A tyrosine, set between a proline and a tryptophan on a short helix, is the landmark of this site on the polymerase nucleotidyl transferase domain-containing protein from Synechococcales. The binder is a 112-residue nanobody. The structures and outcomes described here all come from computation, and remain unverified predictions.

Target sequence: MATLSAIRQERRSLRLAELKQGVRVVLEDHPLGEVWLFGSLARGDWDAFSDVDLLAISASSADARNLADALQSAGLGDDVLALSTDDWQRLRSGDDPYWRVIGAEALRLDTP

Starting nanobody: EVQLVESGGGLVQAGGSLRLSCVASGITSGLNHMAWYRQPPGNERDWVATIRYDEIYYADSVKGRFTVSRDNAKNTLYLQMNSLEPEDTATYYCWDFKRGIWGQGTLVTVSS

The predicted pose of the binder on its target:
């Protein structure tokens, strides 16, 4: 008999696989883009009612916004943040506790 | 097109107060992903405060003295700065981290 914890982990794994596949499709049109997952789904304390939080990263802020719009239009993320690569690198090691938590928990969803 | 314009900077004596404004144009969904940074003369930008939805974070150096607020009807983010010290002298920037957009800054000079 599966525990409630085991059922939630299986649902999380299926959700992650679905998300990675959708991200792969979007990235076909955004070849140098990066997509990172953060929030409860990245941490493993996600439930079906939790938001899916994404970072859309590209060399320029404008390209990052275009990627973020594409991800939202594809229904992949509820709250998609658009960052340049330079801003992402600075925020991960900076003093803002919101961004330090994100930097520690974020998972790459884009694959080579 | 989204633009951020800071105002309210100026010269103030130590112990005084200022209120900075950041007016956002081109945003229709509210100011839910915003931060204040400051750049002291000859130094890098330092984090001051972050607001995400109902969560607000402050740098230790400004806690208890600075307050972030917003008025979504006016698309304006505020930074109330009390008990100002000479080390608060900097150019203050607002940042929309949903869209990766920085304002141009407003100068605050605190004299002793």

Numbering runs sequentially along each chain, without an antibody scheme. The target's tyrosine, Y98, lies beside a strand running through D79, L81 and A82, with R65 on another helix. Each variant is compared with the working design, the best so far.

In the binder's CDR1, H33→Y is predicted to be binding-neutral. Histidine hydrogen-bonds to the target's D79 and rests against L81. Tyrosine does both and also leans on D79, with no evident benefit, so histidine stays.

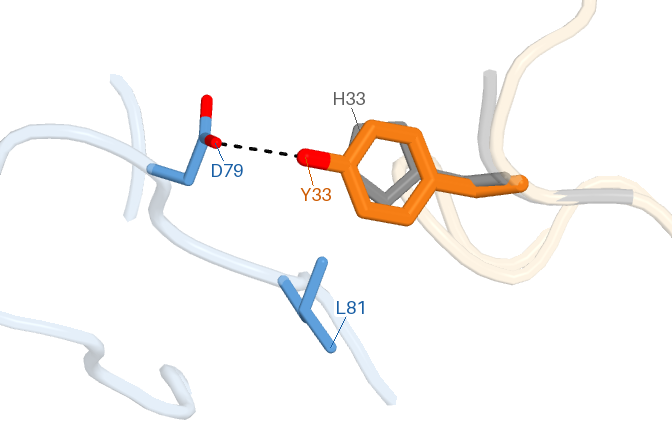
H33→Y beside D79 and L81, with the old side chain gray, the new one orange and target residues blue. Throughout, dashed lines are the polar contacts of just the one model drawn; the text goes by what most predictions agree on, which may be fewer bonds.

I101→L, in CDR3, is likely neutral for binding. Leucine lies against the target's R65 just as its isomer does, and the working design is unchanged.

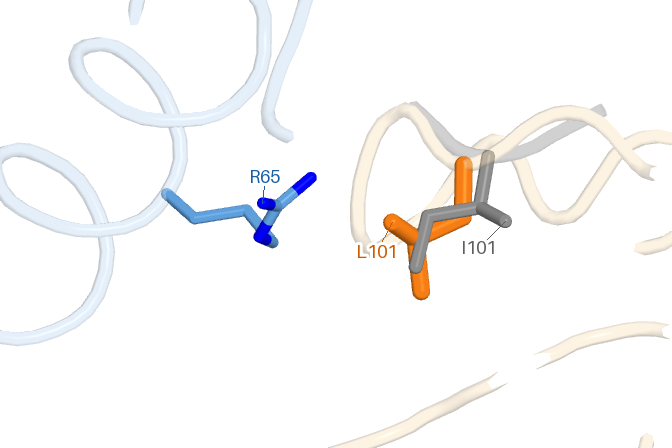
I101→L beside the target's R65.

With I101→F, predicted affinity is again maintained. The aromatic ring finds no partner beyond the target's R65, so the extra bulk seems tolerated but unrewarded. Isoleucine remains.

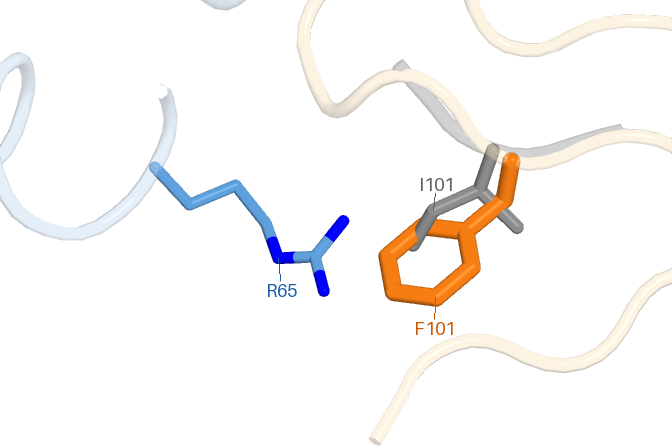
I101→F beside the target's R65.

Swapping in F97→Y, also in CDR3, gives a weaker predicted binder. Tyrosine keeps phenylalanine's contacts with the target's Y98 and W99 and reaches L81, but the binder's K98 loses its hydrogen bond to the backbone of target V80. The added hydroxyl may sit poorly in these nonpolar surroundings, and the edit is dropped.

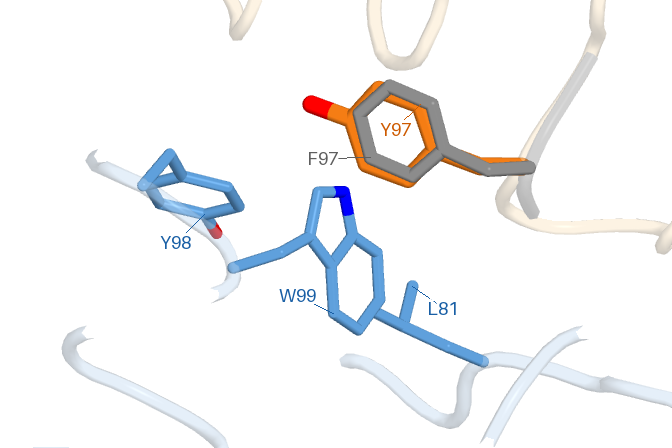
F97→Y among the target's L81, Y98 and W99.

Modeling suggests that with R52→H, in CDR2, the binder gains affinity. Histidine still touches the target's Y98, but gives up arginine's hydrogen bond to it and the salt bridge with D79. Elsewhere, binder W95 picks up target W99, while binder H33 and R99 stop packing against target L81 and R65, respectively. These contacts do not readily explain the gain, though a compact ring may be easier to accommodate than a long, charged chain. H52 enters the working design.

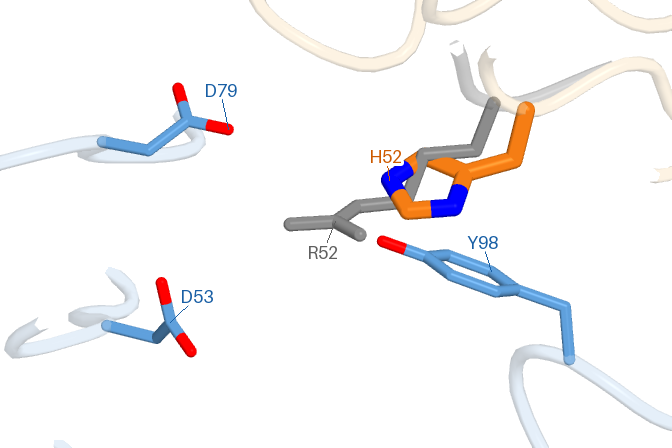
R52→H near the target's D53, D79 and Y98.

F97→P is a large predicted loss for binding. Proline touches the target's W99 but not Y98, which also loses contact with binder Y57. Binder H33 now meets both target aromatics, while I101 leaves target R65. Removing the aromatic ring and constraining the backbone probably disturbs the loop's fit, so phenylalanine is kept.

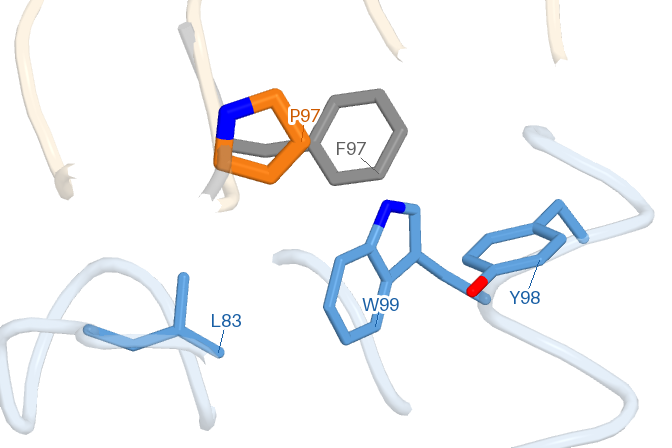
F97→P near the target's L83, Y98 and W99.

G100→S, in CDR3, is likely beneficial for binding. Glycine's backbone hydrogen-bonds to the target's S61 and to the backbone of A82. Serine instead bonds to R65 through its backbone and to the A82 backbone through its hydroxyl. Packing lapses between binder T50, W95 and I101 and target D96, W99 and R65, respectively, but a small polar side chain secured to the strand may outweigh this. S100 is carried forward.

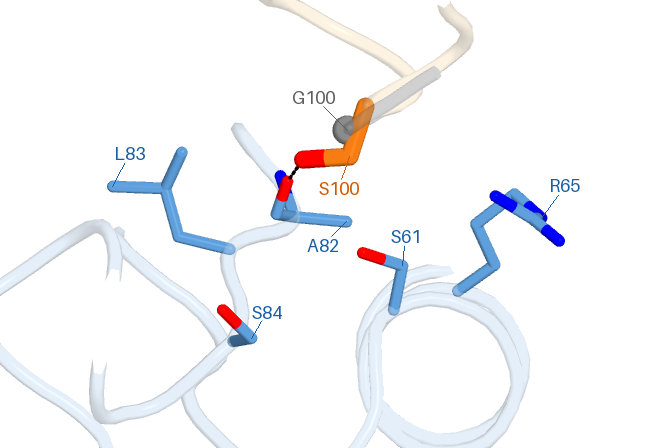
G100→S among the target's S61, R65, A82, L83 and S84.

With Y57→M, in CDR2, predicted affinity worsens. Both side chains cover the target's P97 and Y98, and binder T50 even regains its packing against target D96. The partners alone do not account for the loss, but a flat ring plausibly fits these two cyclic residues better than a flexible chain. Tyrosine stays.

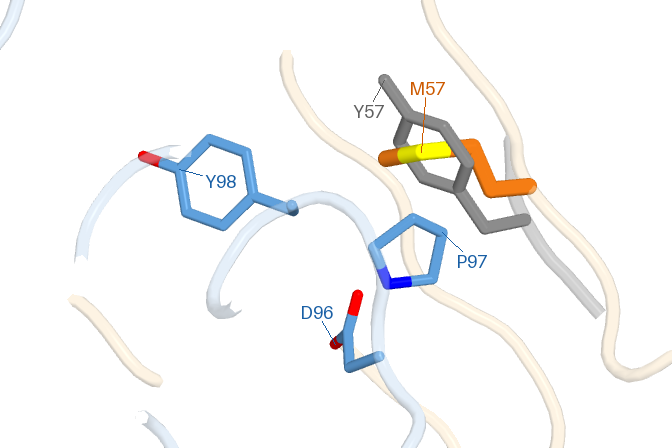
Y57→M beside the target's D96, P97 and Y98.

Swapping in I101→V leaves predicted binding level with the working design. Isoleucine by now only grazes the target's R65, as does valine, so shortening it appears to cost little. The edit is not retained.

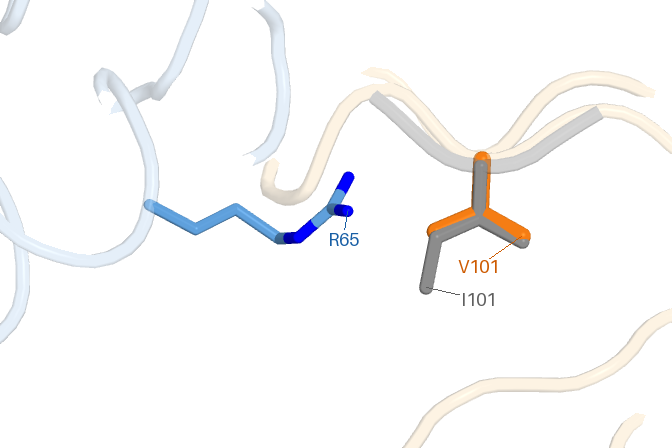
I101→V beside the target's R65.

Modeling suggests that with W95→Y, in CDR3, the binder retains its affinity. Tryptophan lies against the target's L83 and L91, whereas tyrosine keeps L91 and trades L83 for packing and a hydrogen bond with D87. Binder S100 also shifts, losing its bond to target R65 while engaging L83 and pairing backbones with A82. The exchanges seem to cancel, and tryptophan remains.

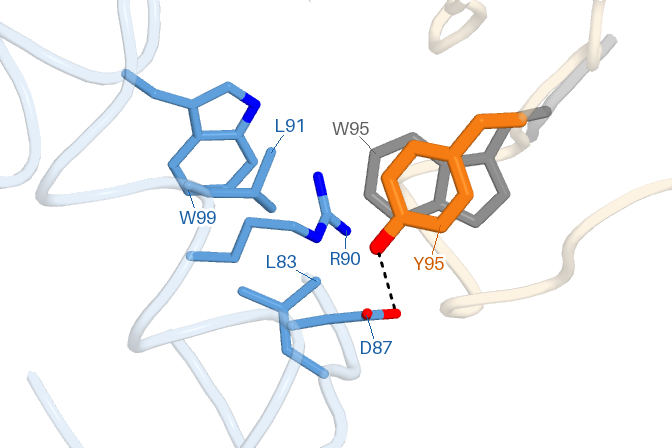
W95→Y among the target's L83, D87, R90, L91 and W99.

H33→Y, now made alongside H52 and S100, is a predicted gain for binding. Histidine here offers only its hydrogen bond to the target's D79. Tyrosine preserves that bond and adds packing against D79 and L81. Binder R99 also forms a salt bridge with target D69 and settles against R65, despite their like charges. The edit may help now because it restores an L81 contact that histidine still supplied in the starting design. Y33 joins the working design.

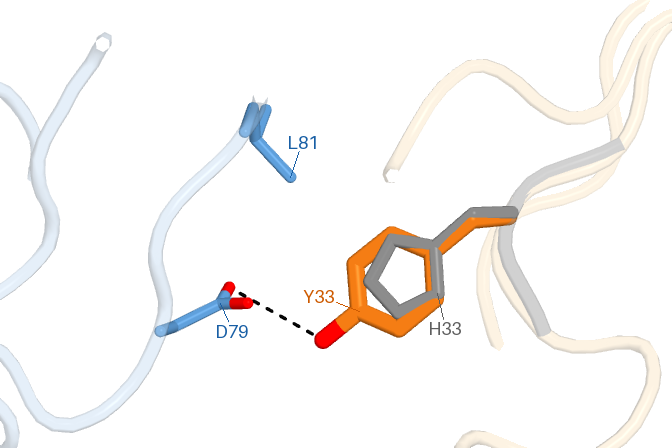
H33→Y beside the target's D79 and L81.

G30→D, in CDR1, is likely neutral for binding. Neither residue makes a lasting contact with the target, so the new charge has little to act on. Glycine is kept.

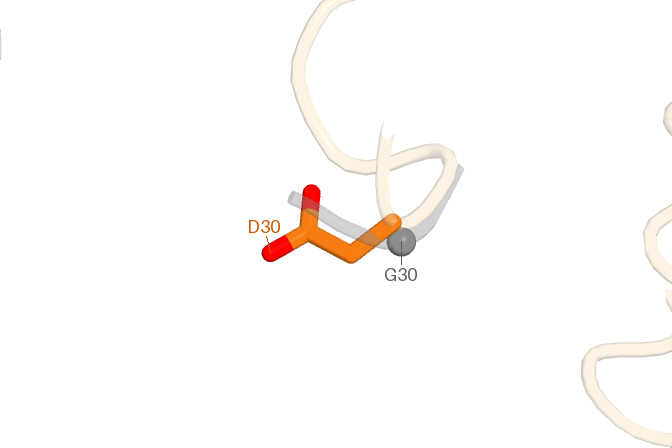
G30→D, with no target residue near enough to draw.

With R99→E, in CDR3, predicted affinity falls. Glutamate keeps arginine's backbone hydrogen bond and packing with the target's R65 and removes the like-charge pairing, yet forms no salt bridge there. The bridge to target D69 disappears, as does binder I101's contact with R65. Pairing with D69 seems to matter more than avoiding R65, and arginine stays.

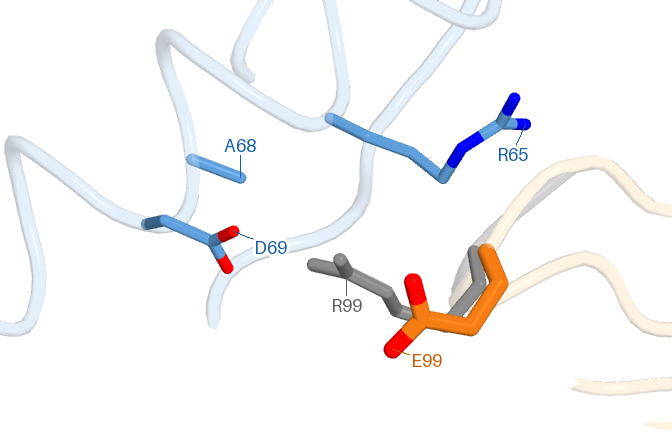
R99→E near the target's R65, A68 and D69.

Swapping in Y33→K gives a binder predicted to match the working design. Lysine replaces tyrosine's hydrogen bond to the target's D79 with a salt bridge, and its aliphatic stem still reaches L81. It appears to meet the same needs by different chemistry, and tyrosine is retained.

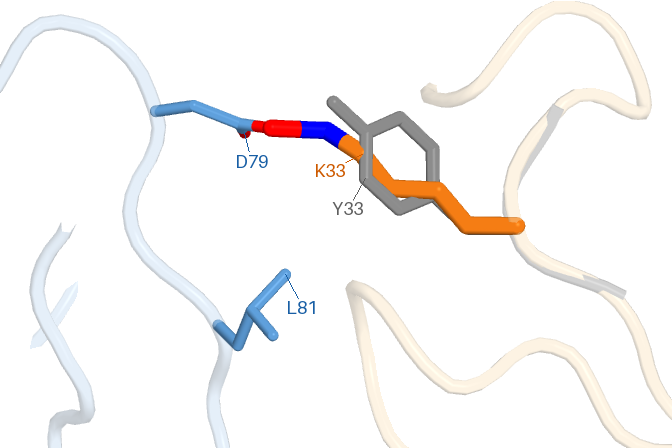
Y33→K beside the target's D79 and L81.

Modeling suggests that with S100→V the binder loses much of its affinity. Valine presses against the target's A82 but makes neither of serine's hydrogen bonds. Binder K98 also loses its backbone pairing with A82, and R99 its packing against target R65. A branched, nonpolar group probably pries the loop from the strand, so the edit is discarded.

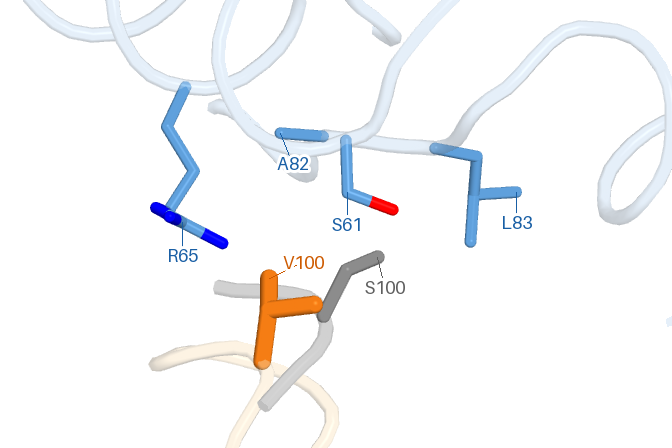
S100→V among the target's S61, R65, A82 and L83.

Y33→E is a large predicted loss for binding. Glutamate forfeits tyrosine's hydrogen bond and packing and puts a negative charge beside the target's D79. Binder R99 also loses its salt bridge with target D69. New hydrogen bonds from binder H52 and S100 to target Y98 and S61, respectively, do not compensate. Since histidine, tyrosine and lysine are all accommodated, repulsion is the likely cause. Tyrosine stays.

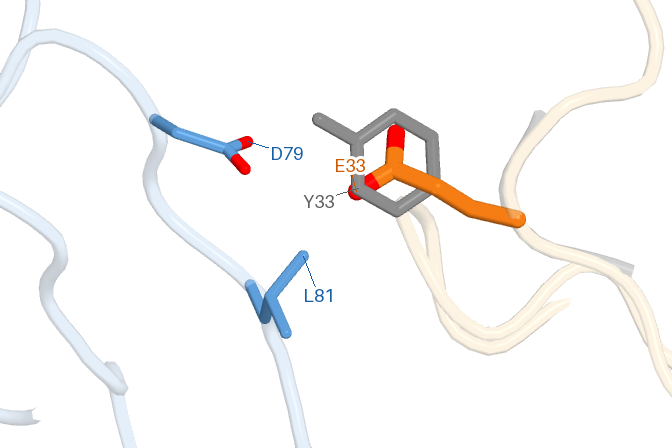
Y33→E beside the target's D79 and L81.

The reversion S100→G is likely detrimental to binding. Glycine resumes its backbone bonds with the target's S61 and A82 in place of serine's bonds to R65 and A82, and binder W102 regains a hydrogen bond to target D87. The loss nevertheless mirrors the earlier gain, suggesting that serine's hydroxyl, or its lower flexibility, steadies the loop. Serine is kept.

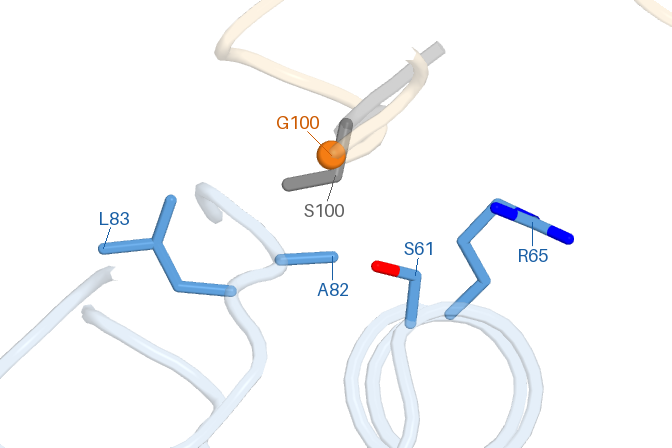
S100→G among the target's S61, R65, A82 and L83.

The best design overall carries R52→H, G100→S and H33→Y. It is predicted to bind far better than the starting nanobody, with a confidently modeled interface.

Final nanobody: EVQLVESGGGLVQAGGSLRLSCVASGITSGLNYMAWYRQPPGNERDWVATIHYDEIYYADSVKGRFTVSRDNAKNTLYLQMNSLEPEDTATYYCWDFKRSIWGQGTLVTVSS

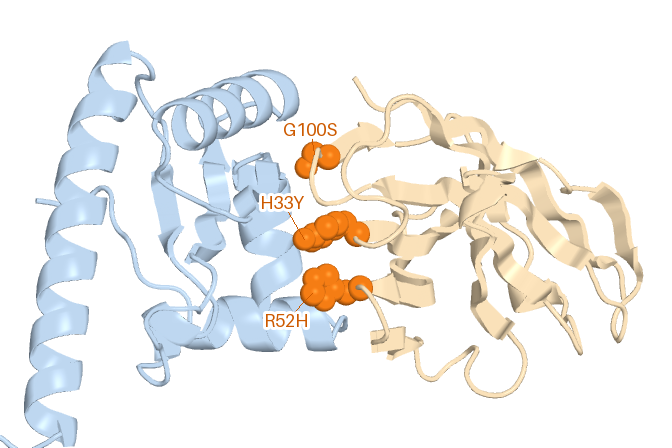
The final complex, with the target pale blue, the binder pale orange and side chains that differ from the start as orange spheres.

The predictions favor a binder that covers the target's P97, Y98 and W99 with rings: phenylalanine at 97, tyrosine at 57, and histidine rather than arginine at 52. Either tryptophan or tyrosine at binder position 95 serves against target L91. Binder W47 and T50 hydrogen-bond to target D96, though neither is varied here.

Along the target's strand, the predictions favor tyrosine or lysine at binder position 33, able to pair with D79 while touching L81, and serine at 100, bonded to the A82 backbone. Binder K98, also unvaried, engages both D79 and A82, and arginine at 99 is preferred for reaching target D69. Binder position 101 tolerates each hydrophobic residue tried, and position 30 accepts aspartate without benefit. The residues to avoid are, above all, glutamate at 33, proline at 97 and valine at 100, followed by tyrosine at 97, methionine at 57, glutamate at 99 and glycine at 100.